Changes to an antibody Fv against an Arm DNA-binding domain-containing protein

The starting design was an antibody Fv modelled against an Arm DNA-binding domain-containing protein from Cytophagales.

Target: MASIDVLLYTSKVLKNGEHPIMVRLIKDRKPKYISVGMSCSKAMWDDKKNLPAKKHPLATEMIIKIERTKTDARRLLMQLEDEKASFTAEEFTKKLKNQVNV

Starting design: VH: QVQLVQSGAEVKKPGASVKVSCRASGYSLTGLAVSWVRQAPGQGLEWMGWIFADIVLTDYSQKLQGRVTMTTDTSTNTVYMELRTLQSDDTAVYYCARGIHDEEDYDYVYGMGVWGQGTTVTVSS VL: DVVMTQSPLSLPVTLGQPASISCRSSQSLLDSDGNNYLNWFQQGPGQSPRRLIYKGSNRASGVPDRFSGSGSGTDFTLKISRVEAEDVGVYYCMQALQTPFTFGGGTKVEIK

The predicted pose of the binder on its target:
């Protein structure tokens, strides 16, 4: 069974000093990461909620993009499971990127 | 700049345990695998398992299942590998290795792109 | 487990000459995403391994362009176009398609 959550990806430091916000897919004990398309500083990230701090000027926009990315990932995962298709985390990530970019 | 610093050499007797540390200096381990690989004297490389420290997700080689435990201390950015019930054939150099992001290609979190200096563990009677 | 077979086991080379190392896997390493999950590592005498090639043909950062990887599926090759003294050591291929990750037996490169 695959699982989907969100994190601030602090192992990567972007040019502006911030970190990417990522949706994490775990399938067959193997994580893969999908960018939400936004970034956040560590100081403005709430580690307990895995969301931007309430005070972040873009908090609402970030939360909306995070939840949309998670929802799209869940929808695609359910479609693939209903078809009883065998798939890897890499296949899922590629399909999701194609759907989101459309 | 990016370094993994391991704890020092250990000499152990059969039946004992060893706990090797691997501390990341200058960067976060979040979202990257830390693998452990060992090399017996004069032998090749053997993958022992990995840990994703931020979610405490582990996968161990079946050969070592039940004897190995990998843990983290996020306050010190450190990963630990403990091997229990040591025997003489556990004598080896033990390496930690971390995944890395190449600047434009964000897909290889398991890739062992940064290695620690190695920790020699000697098991003798 | 995926079995990785390297050849040759020992490769004496002359400085400035090319070297070629073969790696074969017991099953295809080509994933449905179009990538081959094969790595090459070099271990100098008394040193930790360092990654040379990832995903079959991509050079890791800081690796000289005299190193190249090629192949797909089950058959892979590492080439050194002009061997230098610092290239001595043992070279390992490794599959990273599925756990347990498995290494080839190694190829020892020596200057003759």
């Amino acid at each position: 069974m695959a699982s989907i959550d969100v994190l601030l990806y602090t192992s990567k430091v972007l040019k502006n000093g911030e970190h990417p916000i990522m949706v994490r897919l775990i399938k067959d004990r193997k994580p893969k990461y999908i960018s939400v398309g936004m970034s956040c500083s560590k100081a403005m990230w709430d580690d307990k909620k895995n969301l931007p701090a309430k005070k972040h000027p873009l908090a609402t926009e970030m939360i909306i993009k995070i939840e949309r990315t998670k929802t799209d990932a869940r929808r695609l995962l359910m479609q693939l499971e209903d078809e009883k298709a065998s798939f890897t985390a890499e296949e899922f990530t590629k399909k999701l990127k194609n759907q989101v970019n459309v | 700049q990016v370094q993994l610093v391991q704890s020092g050499a250990e000499v152990k007797k059969p039946g004992a345990s060893v706990k090797v540390s691997c501390r990341a200096s200058g960067y976060s381990l979040t979202g990257l695998a830390v693998s452990w690989v060992r090399q017996a004297p004069g032998q090749g490389l053997e993958w022992m398992g990995w840990i994703f420290a931020d979610i405490v997700l582990t996968d161990y080689s079946q050969k070592l299942q039940g004897r190995v435990t990998m843990t983290t201390d996020t306050s010190t950015n450190t990963v630990y590998m403990e091997l229990r019930t040591l025997q003489s054939d556990d004598t080896a150099v033990y390496y930690c290795a971390r995944g890395i992001h190449d600047e434009e290609d964000y897909d290889y979190v398991y890739g062992m792109g940064v290695w620690g200096q190695g920790t020699t563990v000697t098991v003798s009677s | 487990d995926v079995v990785m077979t390297q050849s040759p086991l020992s490769l004496p080379v002359t400085l400035g000459q090319p070297a070629s190392i073969s790696c074969r896997s017991s099953q295809s390493l080509l994933d449905s995403d179009g990538n081959n999950y094969l790595n090459w590592f070099q271990q100098g005498p008394g040193q930790s391994p360092r990654r040379l090639i990832y995903k079959g043909s991509n050079r890791a950062s800081g690796v000289p362009d005299r190193f190249s990887g090629s192949g797909s599926g089950t058959d892979f090759t590492l080439k050194i176009s002009r061997v230098e003294a610092e290239d001595v050591g043992v070279y390992y291929c490794m599959q990273a398609l599925q756990t347990p990750f498995t290494f080839g037996g190694g190829t020892k490169v020596e200057i003759k």

Binder residues carry a VH or VL label, and numbering runs sequentially along each chain. The Fv sat across the target's strands and adjoining loops. CDR-H1 and CDR-H3 met the target loop from Y9 to K12 and the strand residue Y33, CDR-H2 lay against target R24, R29 and P31, and VL reached target K30, E90 and E91. All structures and binding changes came from a computational model, and none was measured. Each round was compared with the template, the best design up to that point.

Round 1. With Y to I at VH position 110 and L to N at VL position 97, predicted affinity decreased. VH Y110 had rested against target K30, and the backbone of VL L97 had hydrogen-bonded to the same lysine. The variant could not be placed reliably. Disturbing the surroundings of that lysine may have been costly, but the two changes could not be separated.

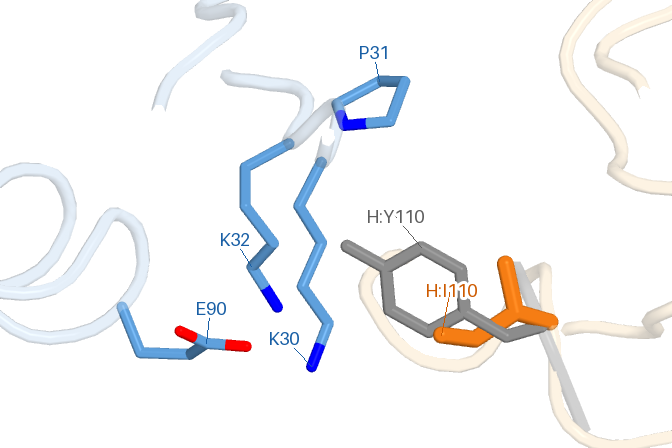
Y to I at VH position 110, overlaid on the template's pose near target K30, P31, K32 and E90, with the old side chain gray, the new one orange and target residues blue. In every panel, a dashed line is a polar contact in that particular model; the text goes by what most predictions agree on, which may be fewer bonds.

Round 2. The variant with Y to R at VH position 106 behaved as a weaker binder in the model. The tyrosine had lain against target Y9, K12 and M22, and the arginine gave no dependable pose. This patch probably suited an aromatic ring better than a flexible positive side chain beside a lysine.

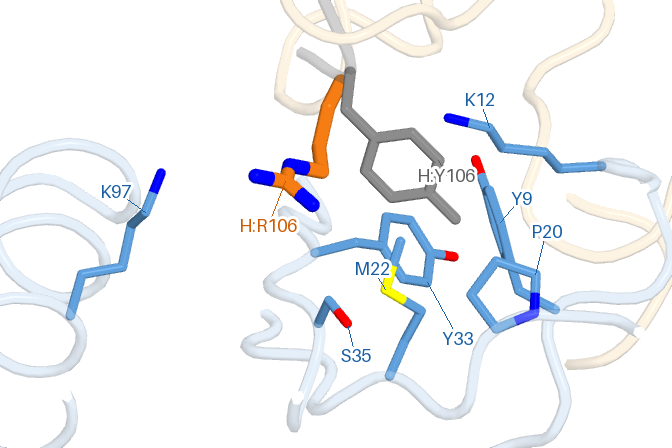
Y to R at VH position 106, with target Y9, K12, P20, M22 and Y33.

Round 3. In the screen, T to K at VH position 58 with E to D at VH position 103 was predicted to leave binding about unchanged. The old residues had made backbone hydrogen bonds to target R29 and K12, respectively. Neither replacement held a steady contact, suggesting that those bonds were dispensable. The template was retained.

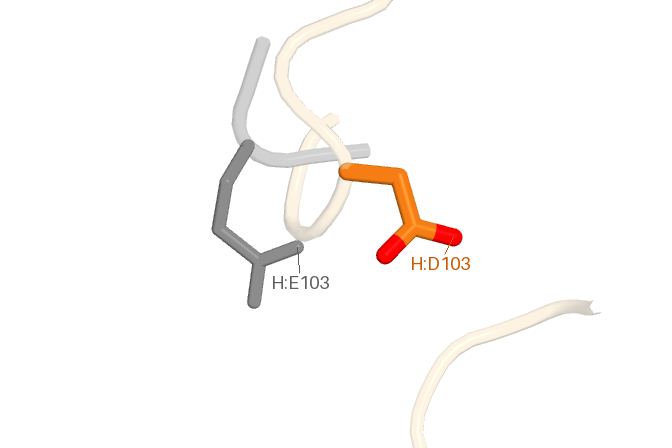
E to D at VH position 103, with no target residue close enough to draw.

Round 4. F to H at VH position 52 was worth a look, as it greatly impaired predicted binding. The phenylalanine had packed against target P31, whereas the histidine variant had no trustworthy placement. Proline stacks well against aromatic faces, and the smaller, more polar imidazole was probably a poor substitute.

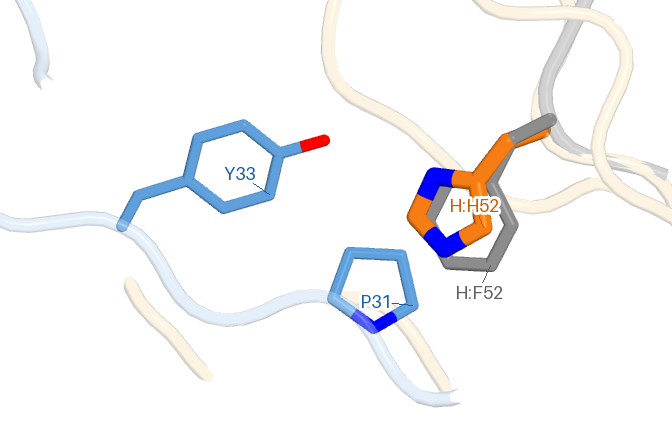
F to H at VH position 52, overlaid on the template's pose beside target P31 and Y33.

Round 5. D to N at VH position 107 was scored against the template, and its predicted binding was judged better. The aspartate had only grazed target K32. The asparagine packed against target K32 and Y33 and hydrogen-bonded to the latter's backbone. Elsewhere, VH H101 gained packing on target S11 and VH Y106 a backbone bond to target Y9, while VH G31, L57 and E103 each gave up a contact. Closer seating of CDR-H3 along the strand plausibly explained the gain. This became the template.

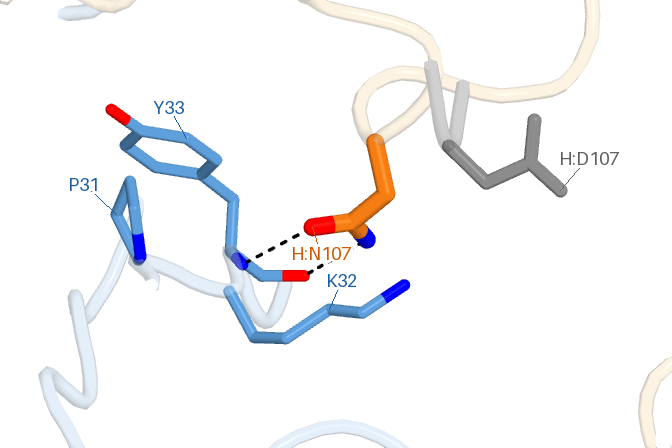
D to N at VH position 107, with target P31, K32 and Y33.

Round 6. It seemed that L to S at VH position 32 with Y to G at VH position 106 left predicted affinity far lower. VH L32 had touched target S11, and VH Y106 had covered target Y9, K12, P20 and M22. No convincing pose remained. Removing so much nonpolar surface was a likely cause, though each change's share was unknown.

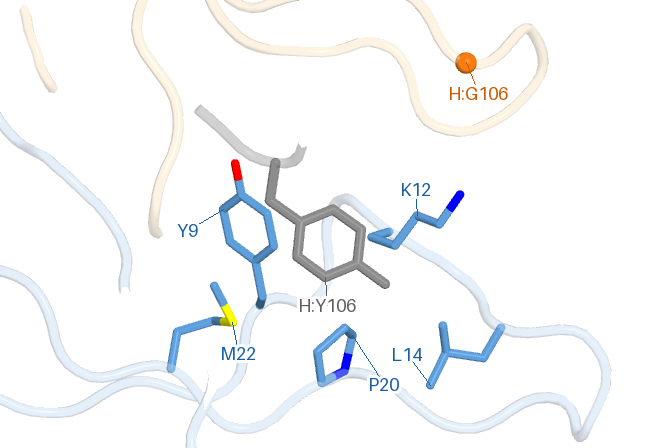
Y to G at VH position 106, overlaid on the template's pose near target Y9, K12, P20 and M22.

Round 7. With D to G at VL position 33, predicted affinity fell sharply. The aspartate had sat near the like-charged target E90, so removing it might have been expected to help. Instead the pose became uncertain, a result the contacts did not explain.

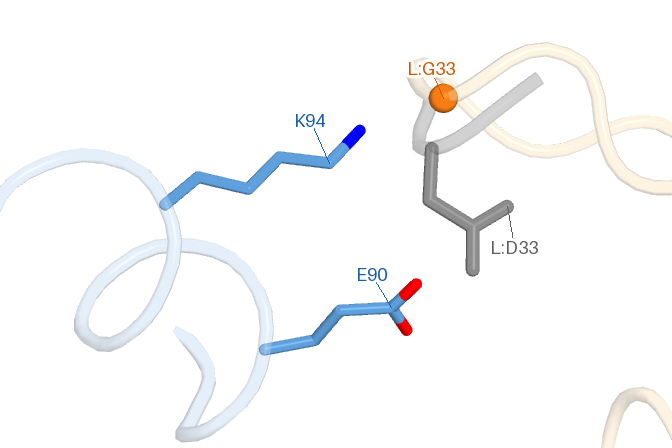
D to G at VL position 33, overlaid on the template's pose near target E90 and K94.

Round 8. The variant with H to D at VH position 101 and N to D at VH position 107 behaved as a badly compromised binder in the model. VH H101 had nestled against target Y9, S11 and K12, while VH N107 had held the strand at target K32 and Y33. The variant lacked a reliable pose. Losing the ring, or adding charges to an already acidic CDR-H3, could have been responsible.

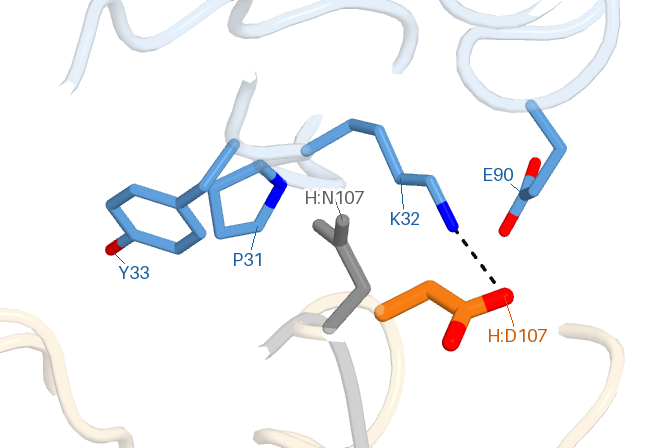
N to D at VH position 107, with target P31, K32, Y33 and E90.

Round 9. In the screen, D to T at VL position 33 was predicted to weaken binding severely. Like glycine, threonine removed the charge near target E90 and left the complex poorly defined. Glycine's flexibility was therefore unlikely to be the whole explanation for round 7.

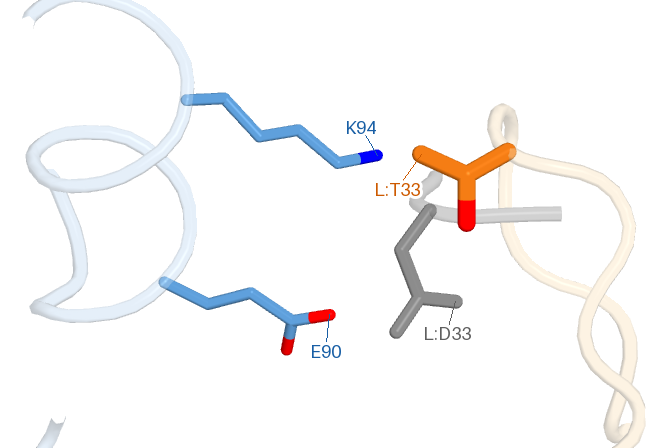
D to T at VL position 33, overlaid on the template's pose near target E90 and K94.

Round 10. V to Y at VH position 109 merited a look, as it improved predicted binding. Valine had packed only against target Y33. Tyrosine kept that contact, extended onto target P31 and hydrogen-bonded to the proline's backbone. A broad ring with a polar tip apparently suited this stretch of strand. The change was carried forward.

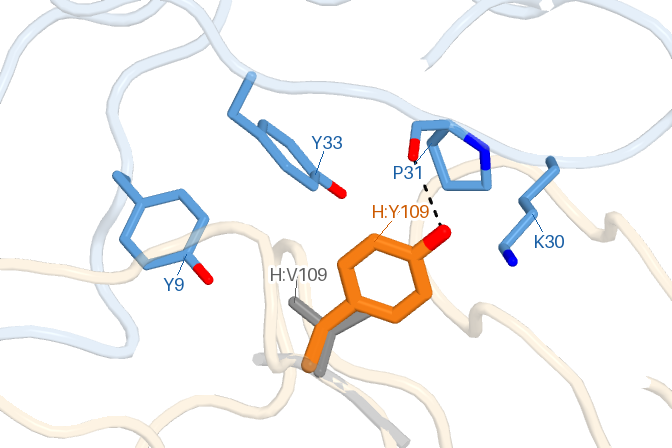
V to Y at VH position 109, with target Y9, K30, P31 and Y33.

Round 11. T to S at VH position 58 with I to S at VH position 100 was compared with the template, and its predicted binding was judged better. VH S58 kept the backbone bond to target R29, and VH position 100 had no steady target contact before or after. VH Y106 gained packing on target Y33, hinting at an indirect adjustment of CDR-H3, but neither change could be credited alone. Both entered the template.

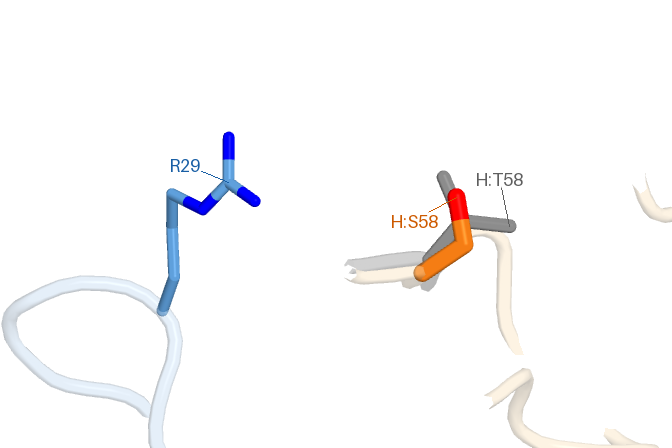
T to S at VH position 58, with target R29.

Round 12. It appeared that I to T at VH position 55 with N to R at VH position 107 left predicted affinity much lower. VH I55 had leaned on target R24, and VH N107 had touched target K32 and bonded to the backbone of target Y33. The variant could not be positioned with confidence. Reduced nonpolar packing or a bulky positive side chain beside the lysine might have been the cause.

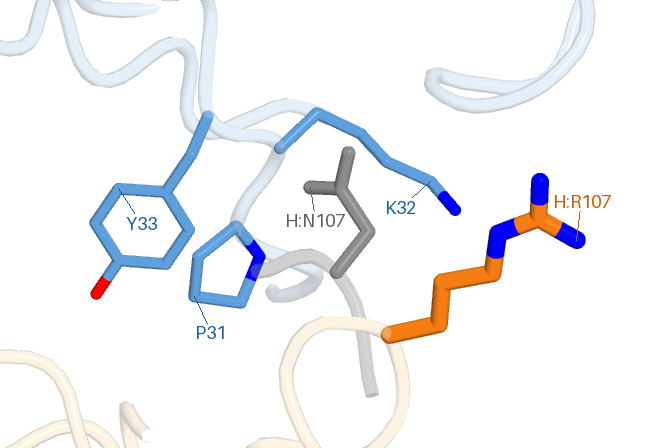
N to R at VH position 107, overlaid on the template's pose near target P31, K32 and Y33.

Round 13. With D to S at VL position 33, predicted affinity dropped steeply. In this template the aspartate only brushed target K94. The serine made no lasting contact, and the Fv adopted a different pose. Every replacement tried had removed the negative charge, suggesting an electrostatic or loop-shaping role that the direct contacts did not reveal.

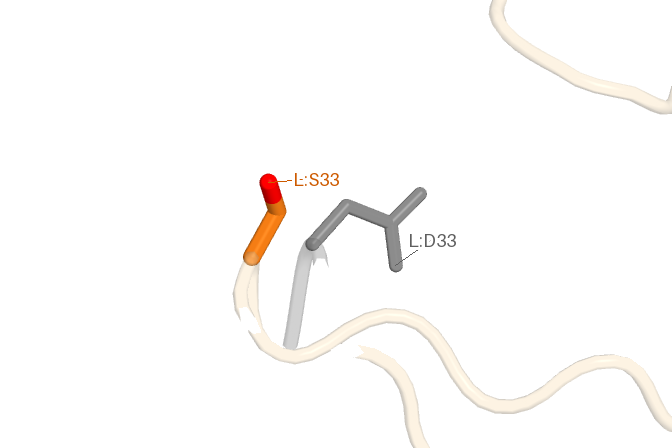
D to S at VL position 33, with the old binder laid onto the new pose and no target residue close enough to draw.

Round 14. The variant with T to S at VH position 30 and D to M at VH position 54 behaved as a poorer binder in the model. VH S30 kept the backbone bond to target S11 and traded a hydrogen bond to target T10 for packing there and a bond to the backbone of target L8. VH M54 lost the salt bridge to target R24 and gained nothing steady, and VH Y106 slipped off target Y33. The missing salt bridge was the likelier cause, though it was not tested alone.

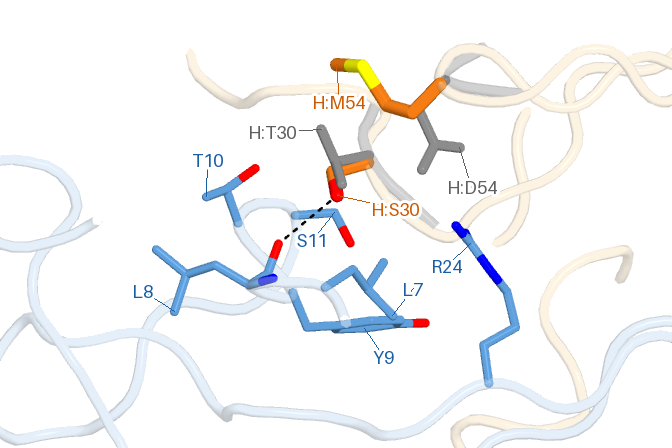
T to S at VH position 30 and D to M at VH position 54, with target L7 through S11 and R24.

Round 15. In the screen, D to Q at VH position 54 with S to A at VL position 32 was predicted to weaken binding greatly. VH D54 had paired with target R24, and the backbone of VL S32 had bonded to target K94. No credible pose emerged. Neutral glutamine could not supply a salt bridge, which fitted round 14, although the VL change may have contributed.

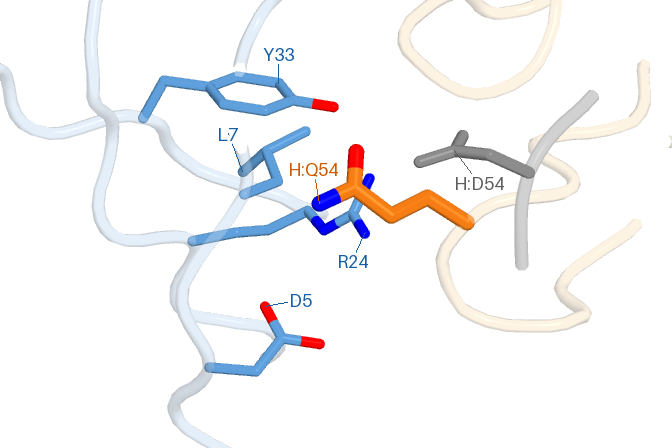
D to Q at VH position 54, overlaid on the template's pose near target D5, L7, R24 and Y33.

Round 16. N to D at VH position 107 was worth a look, as it hardly moved predicted binding. The restored aspartate kept the packing on target K32 and the bond to the backbone of target Y33, although VH Y109 lost its packing on that tyrosine. The advantage of asparagine in round 5 thus seemed to depend on context. The result also cast suspicion on the VH H101 change in round 8, though that template had differed. Asparagine stayed.

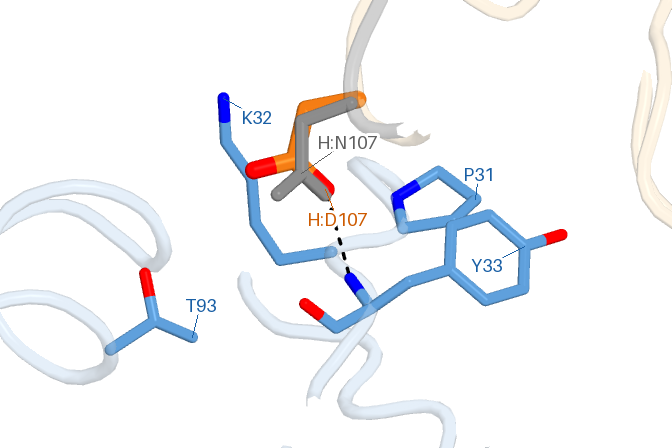
N to D at VH position 107, with target P31, K32, Y33 and T93.

Round 17. Y to G at VH position 27 with T to V at VH position 30 was scored against the template, and its predicted binding was judged better. Neither residue at VH position 27 contacted the target steadily. VH V30 lost threonine's hydrogen bond to target T10 but kept the backbone bond to target S11. VH S28 gained packing on target S11, while VL S32 lost its bond to target K94. CDR-H1 may have settled more comfortably, through either change or both. The pair was carried forward.

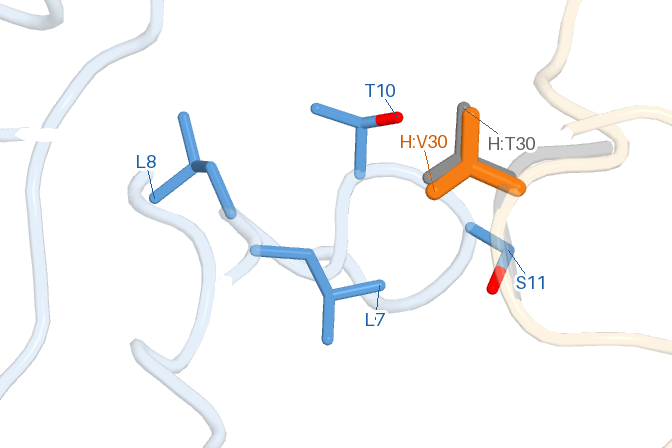
T to V at VH position 30, with target L7, L8, T10 and S11.

Round 18. It seemed that L to F at VH position 29 with E to D at VH position 104 left predicted affinity about where it was. VH F29, like the leucine, only skimmed target S11. VH D104 formed a salt bridge to target K12, where the glutamate had made no steady contact. Meanwhile, VH S28 exchanged packing on target T10 and S11 for a bond to the latter's backbone. Gains and losses may have cancelled, and the template was kept.

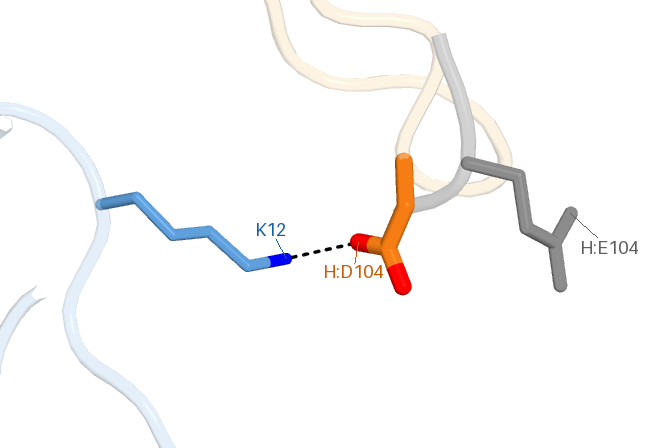
E to D at VH position 104, with target K12.

The best design came from round 17 and was predicted to bind far better than the start, with a confidently modelled interface. Its changes were all in VH: Y to G at position 27, T to V at 30, T to S at 58, I to S at 100, D to N at 107 and V to Y at 109.

Final design: VH: QVQLVQSGAEVKKPGASVKVSCRASGGSLVGLAVSWVRQAPGQGLEWMGWIFADIVLSDYSQKLQGRVTMTTDTSTNTVYMELRTLQSDDTAVYYCARGSHDEEDYNYYYGMGVWGQGTTVTVSS VL: DVVMTQSPLSLPVTLGQPASISCRSSQSLLDSDGNNYLNWFQQGPGQSPRRLIYKGSNRASGVPDRFSGSGSGTDFTLKISRVEAEDVGVYYCMQALQTPFTFGGGTKVEIK

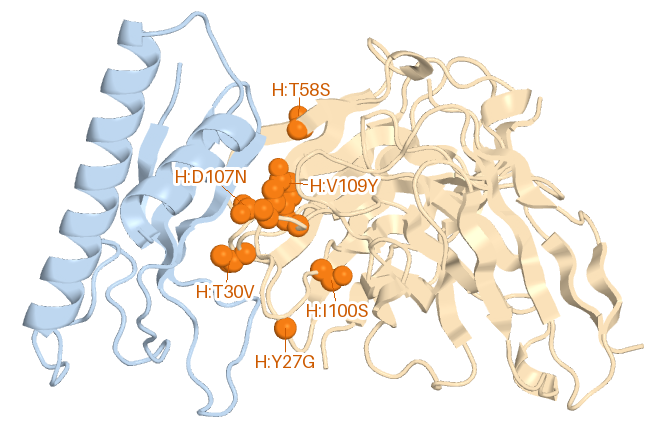
The final complex, with the target pale blue, the binder pale orange and side chains that differ from the start shown as orange spheres.

Against this target, the predictions favored an interface carried by VH. Aromatic side chains suited VH F52 on target P31, VH Y109 across target P31 and Y33, and VH Y106 over target Y9, K12, P20, M22 and Y33. A short polar residue at VH position 107 suited the backbone of target Y33. Paired changes supported, less firmly, keeping acidic VH D54 and nonpolar VH I55 at target R24, and VH L32 and H101 against the target loop from Y9 to K12. On that loop, VH position 30 bonded through its backbone and did not need a hydroxyl.

The predictions argued against shrinking the aromatic contacts, placing arginine beside target K12 or K32, and replacing VL D33 with a small neutral residue, even though that aspartate made no steady contact in the final model.